Target, a DUF4259 domain-containing protein from Xanthocytophaga: MGSWGIKALESDEGLDILDFFTEYTESHSDIHLGELIDFYIAEGFLPADTTDIDYLYDKTAIALAELFTDYQQYPELEFGEEKLNITSFTGTQEAILYLIRFLEDILNEKPDEDGIREYAELYREVKGWKEHMQELLARLNAAIP

Starting design, an 83-residue minibinder: GLSRREKYRRQAEKLIRKLGDEVPRYLPKARRYVREVERYRREHPGASPRERADRYRAIRRRLFGDVPVAEIIHLARLLELLQ

Co-folded model of the target and the binder:
């Protein structure tokens, strides 16, 4: 079970998520965040209902926030040394708020039916993780059109 | 609270209930996927993130084609941790 940093993308599951993103860009060079979210729901990386809480869903939501906000800061994403085929990566207020609310629930440890938010329990003591989450939220808020 | 092992067990049980008939249909292949990924990681400790992602994709496509299996693979990972 490999993780080598505090970013969701710095993990084995994060590499799966990034691989699906890379394939998505091969057929969608103008990326709309809401449609991308729907894609990950269809692939089983995100829940149809956000009251359905799971470690994988939390990681995916954070990974999408990382990708989207990285693009807003510098409109060029890479995997390895290969530049991804992205002409634009935009989001409606609704799509950006979806990620904001998701990340707020993780950071605030909104519990599942057993009183647990597994992702937060694993990372809350990891140096820099809370700061990373707060930075992602700040960048998402700044990106609301 | 719950031990980490107990948390993994409860999450696995939740996924089994959610996924229903997809579990017996795909779980054997998902366990194979997890073990092949672990073997690759062990045999190629210096592999870059891109090399790892490319290999994981190749394994996934061979075992599942385009079937959406992220949740079944996650279940297989949880079951591997419980062993």
């Amino acid at each position: 079970m490999g993780s080598w940093g505090i970013k969701a993308l710095e993990s084995d599951e994060g590499l799966d998520i990034l691989d699906f993103f890379t394939e998505y860009t091969e057929s969608h060079s103008d990326i709309h965040l809401g449609e991308l979210i729907d894609f990950y729901i269809a692939e089983g990386f995100l829940p149809a209902d956000t009251t359905d809480i799971d470690y994988l869903y939390d990681k995916t939501a954070i990974a999408l926030a990382e990708l989207f906000t990285d693009y807003q800061q510098y409109p060029e994403l890479e995997f390895g040394e290969e530049k991804l085929n992205i002409t634009s990566f935009t989001g409606t207020q609704e799509a950006i708020l979806y990620l904001i609310r998701f990340l707020e629930d993780i950071l605030n440890e909104k519990p599942d039916e057993d009183g647990i938010r597994e992702y937060a329990e694993l990372y809350r003591e990891v140096k820099g993780w809370k700061e990373h989450m707060q930075e992602l939220l700040a960048r998402l808020n700044a990106a609301i059109p | 609270g719950l031990s980490r092992r107990e948390k993994y067990r409860r999450q696995a049980e939740k996924l089994i209930r959610k996924l229903g008939d997809e579990v017996p249909r795909y779980l054997p292949k998902a366990r194979r996927y997890v073990r092949e990924v672990e073997r690759y990681r062990r045999e190629h400790p210096g592999a870059s993130p891109r090399e790892r992602a490319d290999r994981y994709r190749a394994i996934r496509r061979r075992l599942f084609g385009d079937v959406p299996v992220a949740e079944i693979i996650h279940l297989a990972r949880l079951l591997e941790l419980l062993q």

The site was rich in aspartate and glutamate. Binder helix 1 faced the target loops around Asp52 and Asp114, helix 3 ran along target residues Asp12 to Glu23, and helix 4 lay against target Phe45, Tyr55, Leu56 and Tyr57. All structures and binding changes were computed by a structure prediction model rather than measured.

## Variant 1: A53K

Once A53K was in the sequence, predicted affinity was higher. In binder helix 3, alanine had touched only target Phe79, whereas lysine also reached Leu18 and Asp19. Its longer chain and positive tip probably suited this partly nonpolar, partly acidic patch. This variant became the current lead.

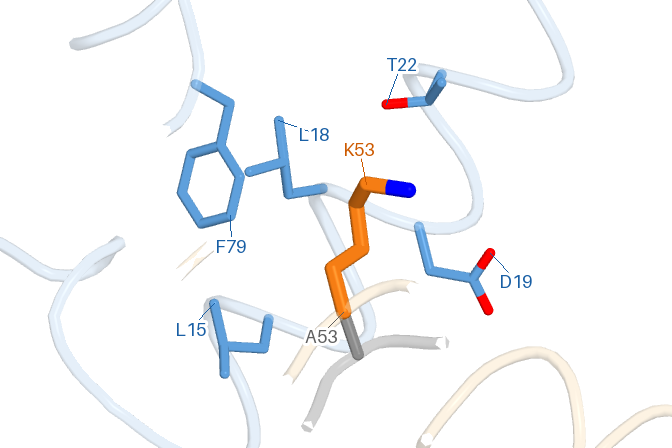
A53K, with the old side chain in gray, the new one in orange, and target residues including Leu18, Asp19 and Phe79 in blue. Dashes in these pictures mark polar contacts in a single prediction; a bond that most other predictions lack is treated as absent in the text.

## Variant 2: R57L

With R57L, the binder was predicted to grip the target far less well. Arg57 in binder helix 3 had formed salt bridges with target Asp19, Glu23 and Glu26. Uncharged leucine instead met target Leu15 in a different binding orientation, suggesting that those bridges helped position the helix.

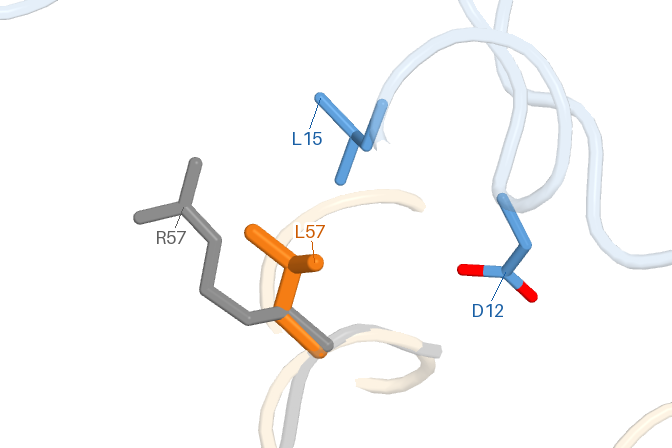
R57L near target Asp12 and Leu15, with the old binder superimposed on the new pose.

## Variant 3: K7D

The result for K7D was much poorer predicted binding. Lys7 in binder helix 1 had paired with target Asp112 and Asp114 and rested against Ile116. Aspartate lost these contacts and sat near target Glu121, where repulsion was likely. Binder Lys14 also changed partners.

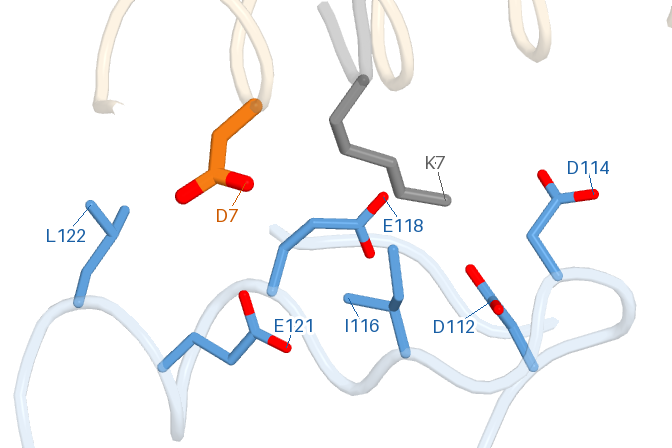
K7D with target Asp112, Asp114, Ile116 and Glu121.

## Variant 4: K14S, R50K and R57V

The sequence containing K14S, R50K and R57V was predicted to bind far more loosely. No reliable placement emerged, so its contacts were unknown. Binder Lys14 had bridged to target Asp52 and Glu113, and binder Arg57 to the acids around target Glu23, while binder Arg50 only grazed the surface. Losing those bridges was a plausible cause, although the mutations were not separated.

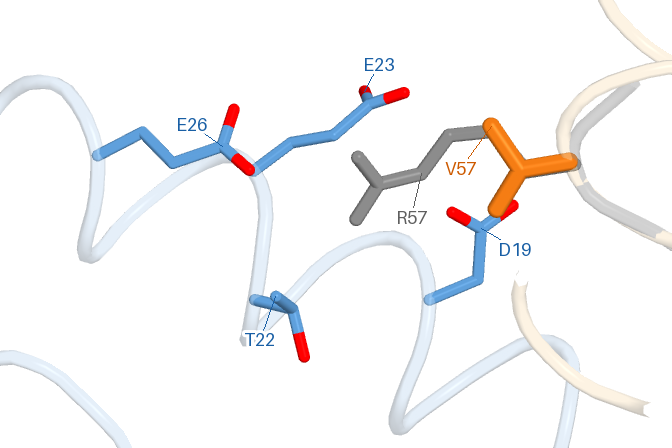
R57V superimposed on the earlier pose, beside target Asp19, Glu23 and Glu26.

## Variant 5: H74R

Once H74R was introduced, computed affinity rose. His74 in binder helix 4 had hydrogen-bonded to target Asp54 and touched Leu56. Arginine formed salt bridges with target Asp54 and Glu118 while lying against Tyr55 and Leu56, so both its charge and its reach probably helped. H74R joined A53K in the current lead.

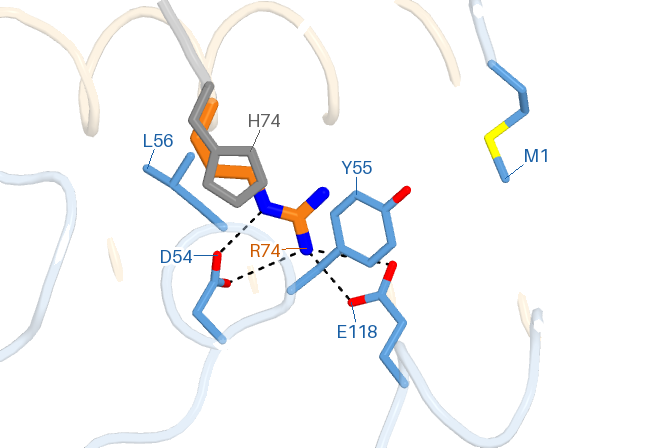
H74R among target Asp54, Tyr55, Leu56 and Glu118.

## Variant 6: E71H

With E71H, the modelled grip weakened. Glu71 in binder helix 4 had hydrogen-bonded to target Tyr57; histidine bonded to Asp54 instead and contacted Leu56 and Tyr57. The binder shifted, and its Leu2 and Lys7 lost contacts with the target loop around Asp114, which may have outweighed any local gain.

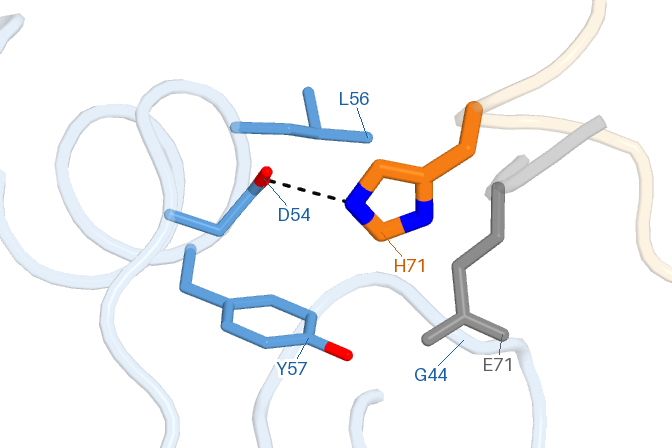
E71H with target Gly44, Asp54, Leu56 and Tyr57.

## Variant 7: Q11E

Q11E gave much poorer predicted binding. Gln11 in binder helix 1 had hydrogen-bonded to target Asp54 and the Ile53 backbone. Glutamate lacks the amide's donor group and, in this orientation, probably met repulsion from nearby target Asp54, Asp112 and Asp114.

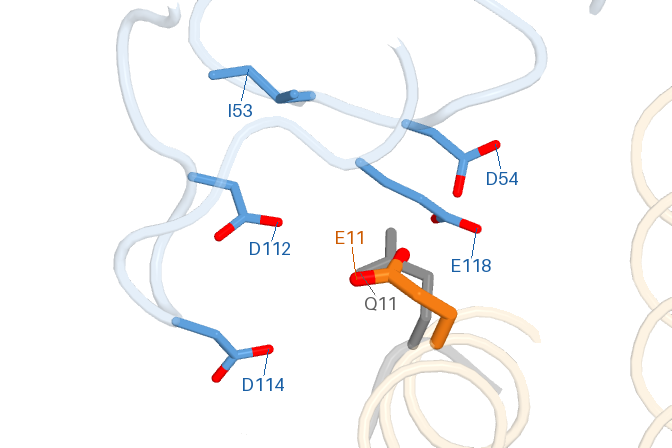
Q11E with target Ile53, Asp54, Asp112 and Asp114.

## Variant 8: K18R, R41G and P49R

The sequence containing K18R, R41G and P49R bound far more loosely in the prediction. In binder helix 1, Arg18 exchanged lysine's bonds to target Asp52 and Tyr57 for a bridge to Asp54. In helix 2, Gly41 lost arginine's bridge to target Asp12. In helix 3, Arg49 only brushed the surface where proline had rested on target Trp4. Any of these changes could have contributed.

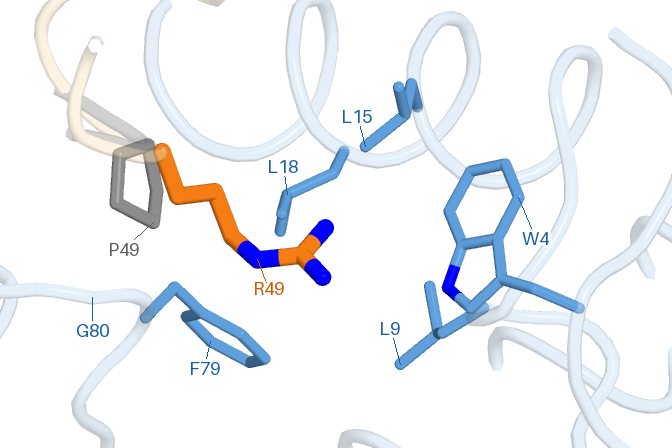
P49R near target Trp4, Leu15 and Gly80, with the old binder superimposed on the new pose.

## Variant 9: R74V

Once R74V was present, predicted affinity fell sharply. The binder could no longer be placed with confidence. Short, neutral valine presumably could not replace arginine's bridges to target Asp54 and Glu118 or its reach across Tyr55 and Leu56.

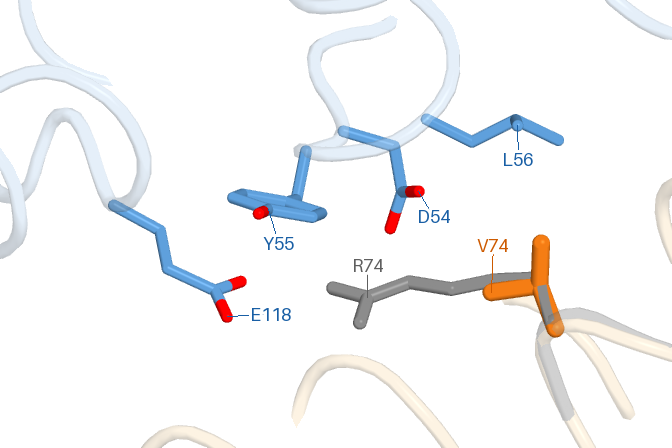
R74V superimposed on the earlier pose, beside target Asp54, Tyr55, Leu56 and Glu118.

## Variant 10: Q11E, Y56R and E71H

With Q11E, Y56R and E71H, the binder was predicted to grip better. In binder helix 3, Arg56 traded tyrosine's hydrogen bond to target Asp12 for a salt bridge with Asp19. The binder shifted, and its Glu11 lay against target Tyr55 and Glu118 rather than glutamine's partners, Ile53 and Asp54. Binder His71 hydrogen-bonded to target Asp54 and the Gly44 backbone instead of Tyr57.

Q11E and E71H had each been unfavorable alone, so the shift may have accommodated them. Y56R was not tested alone and could not take sole credit. All three entered the current lead.

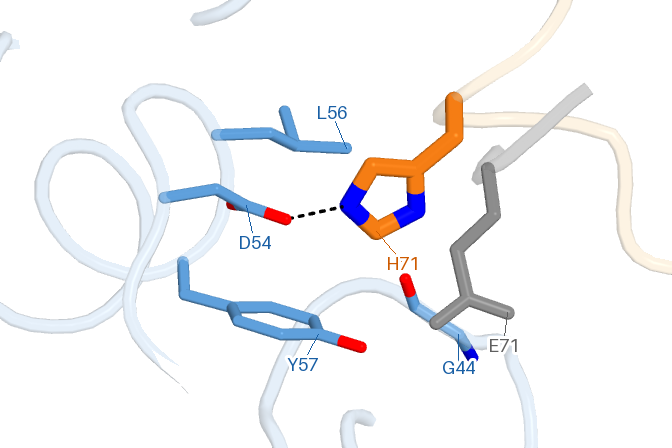
E71H in the triple variant, with target Gly44, Asp54, Leu56 and Tyr57.

## Variant 11: E11H, Y33S and R74N

The net effect of E11H, Y33S and R74N was poorer predicted binding. Binder His11 kept glutamate's packing and added a hydrogen bond to target Glu118, while Y33S in helix 2 removed only a glancing contact. Binder Arg74 had by now paired with target Glu13 and lain against Tyr55. Asparagine scarcely reached either, a likely but unisolated cause.

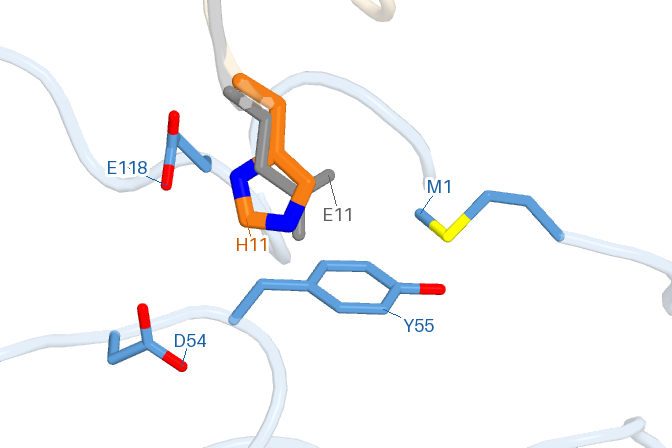
E11H with target Asp54, Tyr55 and Glu118.

## Variant 12: R32E, K53I and H71D

The sequence containing R32E, K53I and H71D was expected to bind far more loosely. Position 32 in binder helix 2 made no stable contact before or after. Binder Ile53 met target Leu15, Leu18 and Asp19 rather than Thr22. Binder Asp71 bonded to target Tyr57 but lost histidine's bonds to Gly44 and Asp54. The binder also shifted, taking helix 1 away from target Leu122, so the effect may have extended beyond the mutated sites.

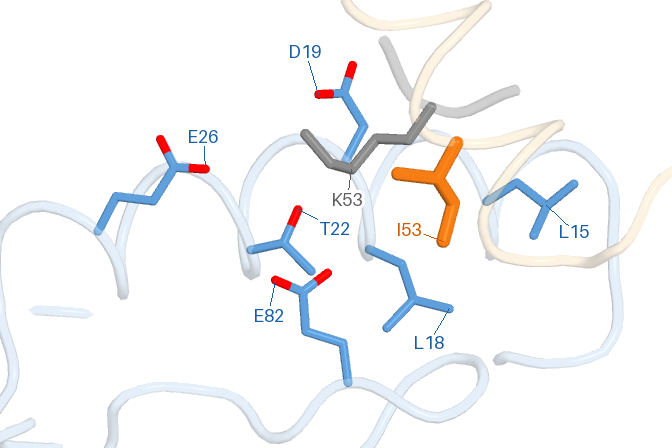
K53I with target Leu15, Leu18, Asp19 and Thr22.

## Variant 13: E11V

Once E11V was in place, computed affinity was much lower. Valine touched target Tyr55 and Glu118 just as glutamate had, so the local contacts did not explain the drop. Losses elsewhere may have mattered, including the bridges from binder Lys18 to target Asp54 and from binder Arg77 to target Glu13.

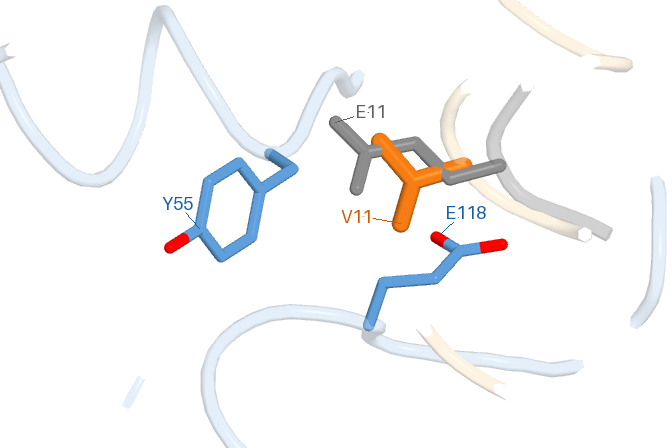
E11V with target Tyr55 and Glu118.

## Variant 14: E38D, R57A and R74N

With E38D, R57A and R74N, the predicted grip was weaker. E38D in helix 2 removed only a faint contact with target Met1. Binder Ala57 lost the bridges to target Glu23 and Glu26, and binder Asn74 touched target Glu13 without pairing charges. New bridges from binder Arg50 and Lys53 to target Glu26 and Glu23 may have partly compensated.

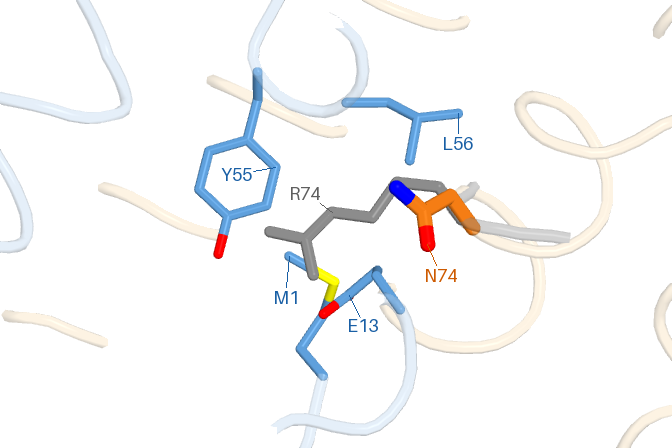
R74N with target Glu13, Tyr55 and Leu56.

## Variant 15: Y8K

Y8K left predicted binding essentially unaffected. Tyr8 in binder helix 1 had rested on target Leu122, whereas lysine found no lasting partner. That contact was perhaps dispensable, or offset by a new hydrogen bond from binder Arg4 to the target Leu122 backbone. The current lead kept tyrosine.

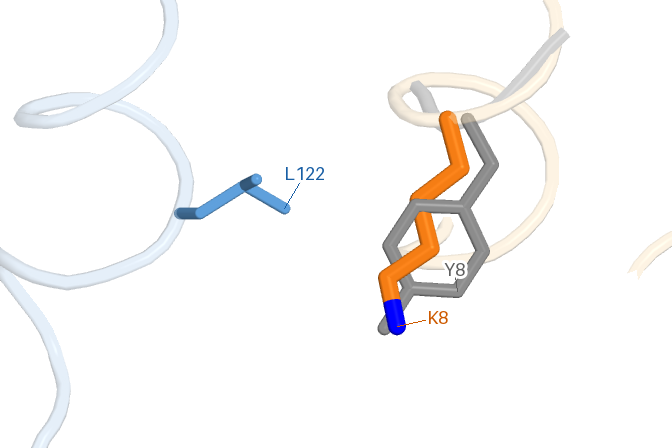
Y8K with target Leu122.

## Variant 16: R77L

The sequence containing R77L was modelled as binding more loosely. Arg77 in binder helix 4 had bridged to target Glu13 and Asp16 and touched Asp12. Leucine reached only target Met1, apparently a poor exchange for charge pairing in this acidic patch.

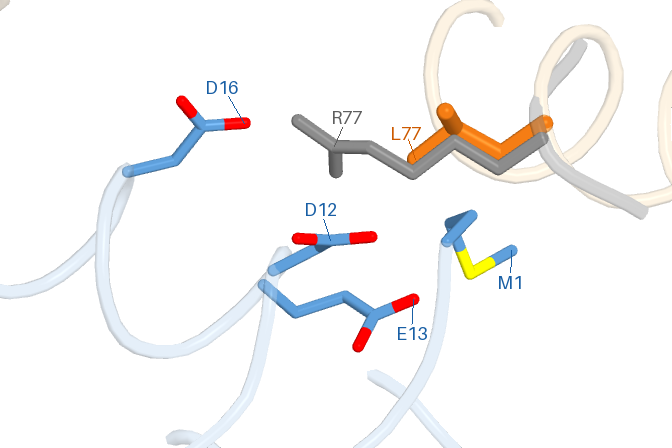
R77L with target Met1, Asp12, Glu13 and Asp16.

## Final design and target preferences

Variant 10 was the best overall, carrying Q11E, A53K, Y56R, E71H and H74R. It was predicted to bind far better than the starting design, with a confidently modelled interface.

Final sequence: GLSRREKYRREAEKLIRKLGDEVPRYLPKARRYVREVERYRREHPGASPRERKDRRRAIRRRLFGDVPVAHIIRLARLLELLQ

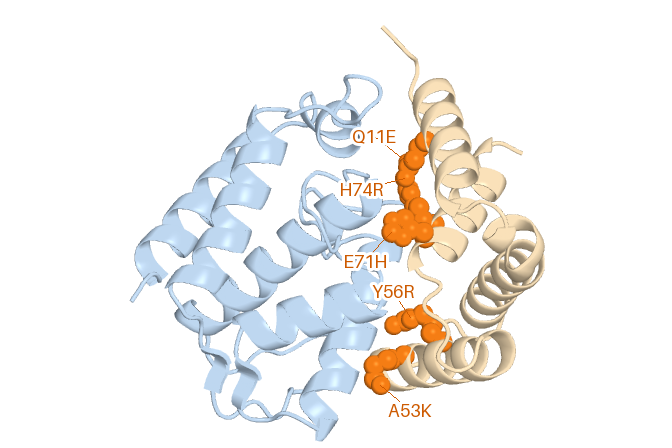
The final complex, with the target in pale blue, the binder in pale orange and the mutated side chains as orange spheres.

The predictions favored long, positively charged binder side chains facing the target's acids. Single mutations supported Lys7, Lys53, Arg57, Arg74 and Arg77. In the final model, binder Arg57 paired with target Glu23 and Glu26, while binder Arg74 and Arg77 converged on target Glu13. Binder Lys14 and Lys18 added further bridges from helix 1.

Binder Glu11, Arg56 and His71 were favored as a set, supplying polar packing at target Tyr55, a positive partner for Asp19 and hydrogen bonds to Gly44 and Asp54, respectively. The predictions disfavored nonpolar replacements at binder positions 57, 74 and 77, aspartate at 7, valine at 11, and Q11E or E71H introduced alone.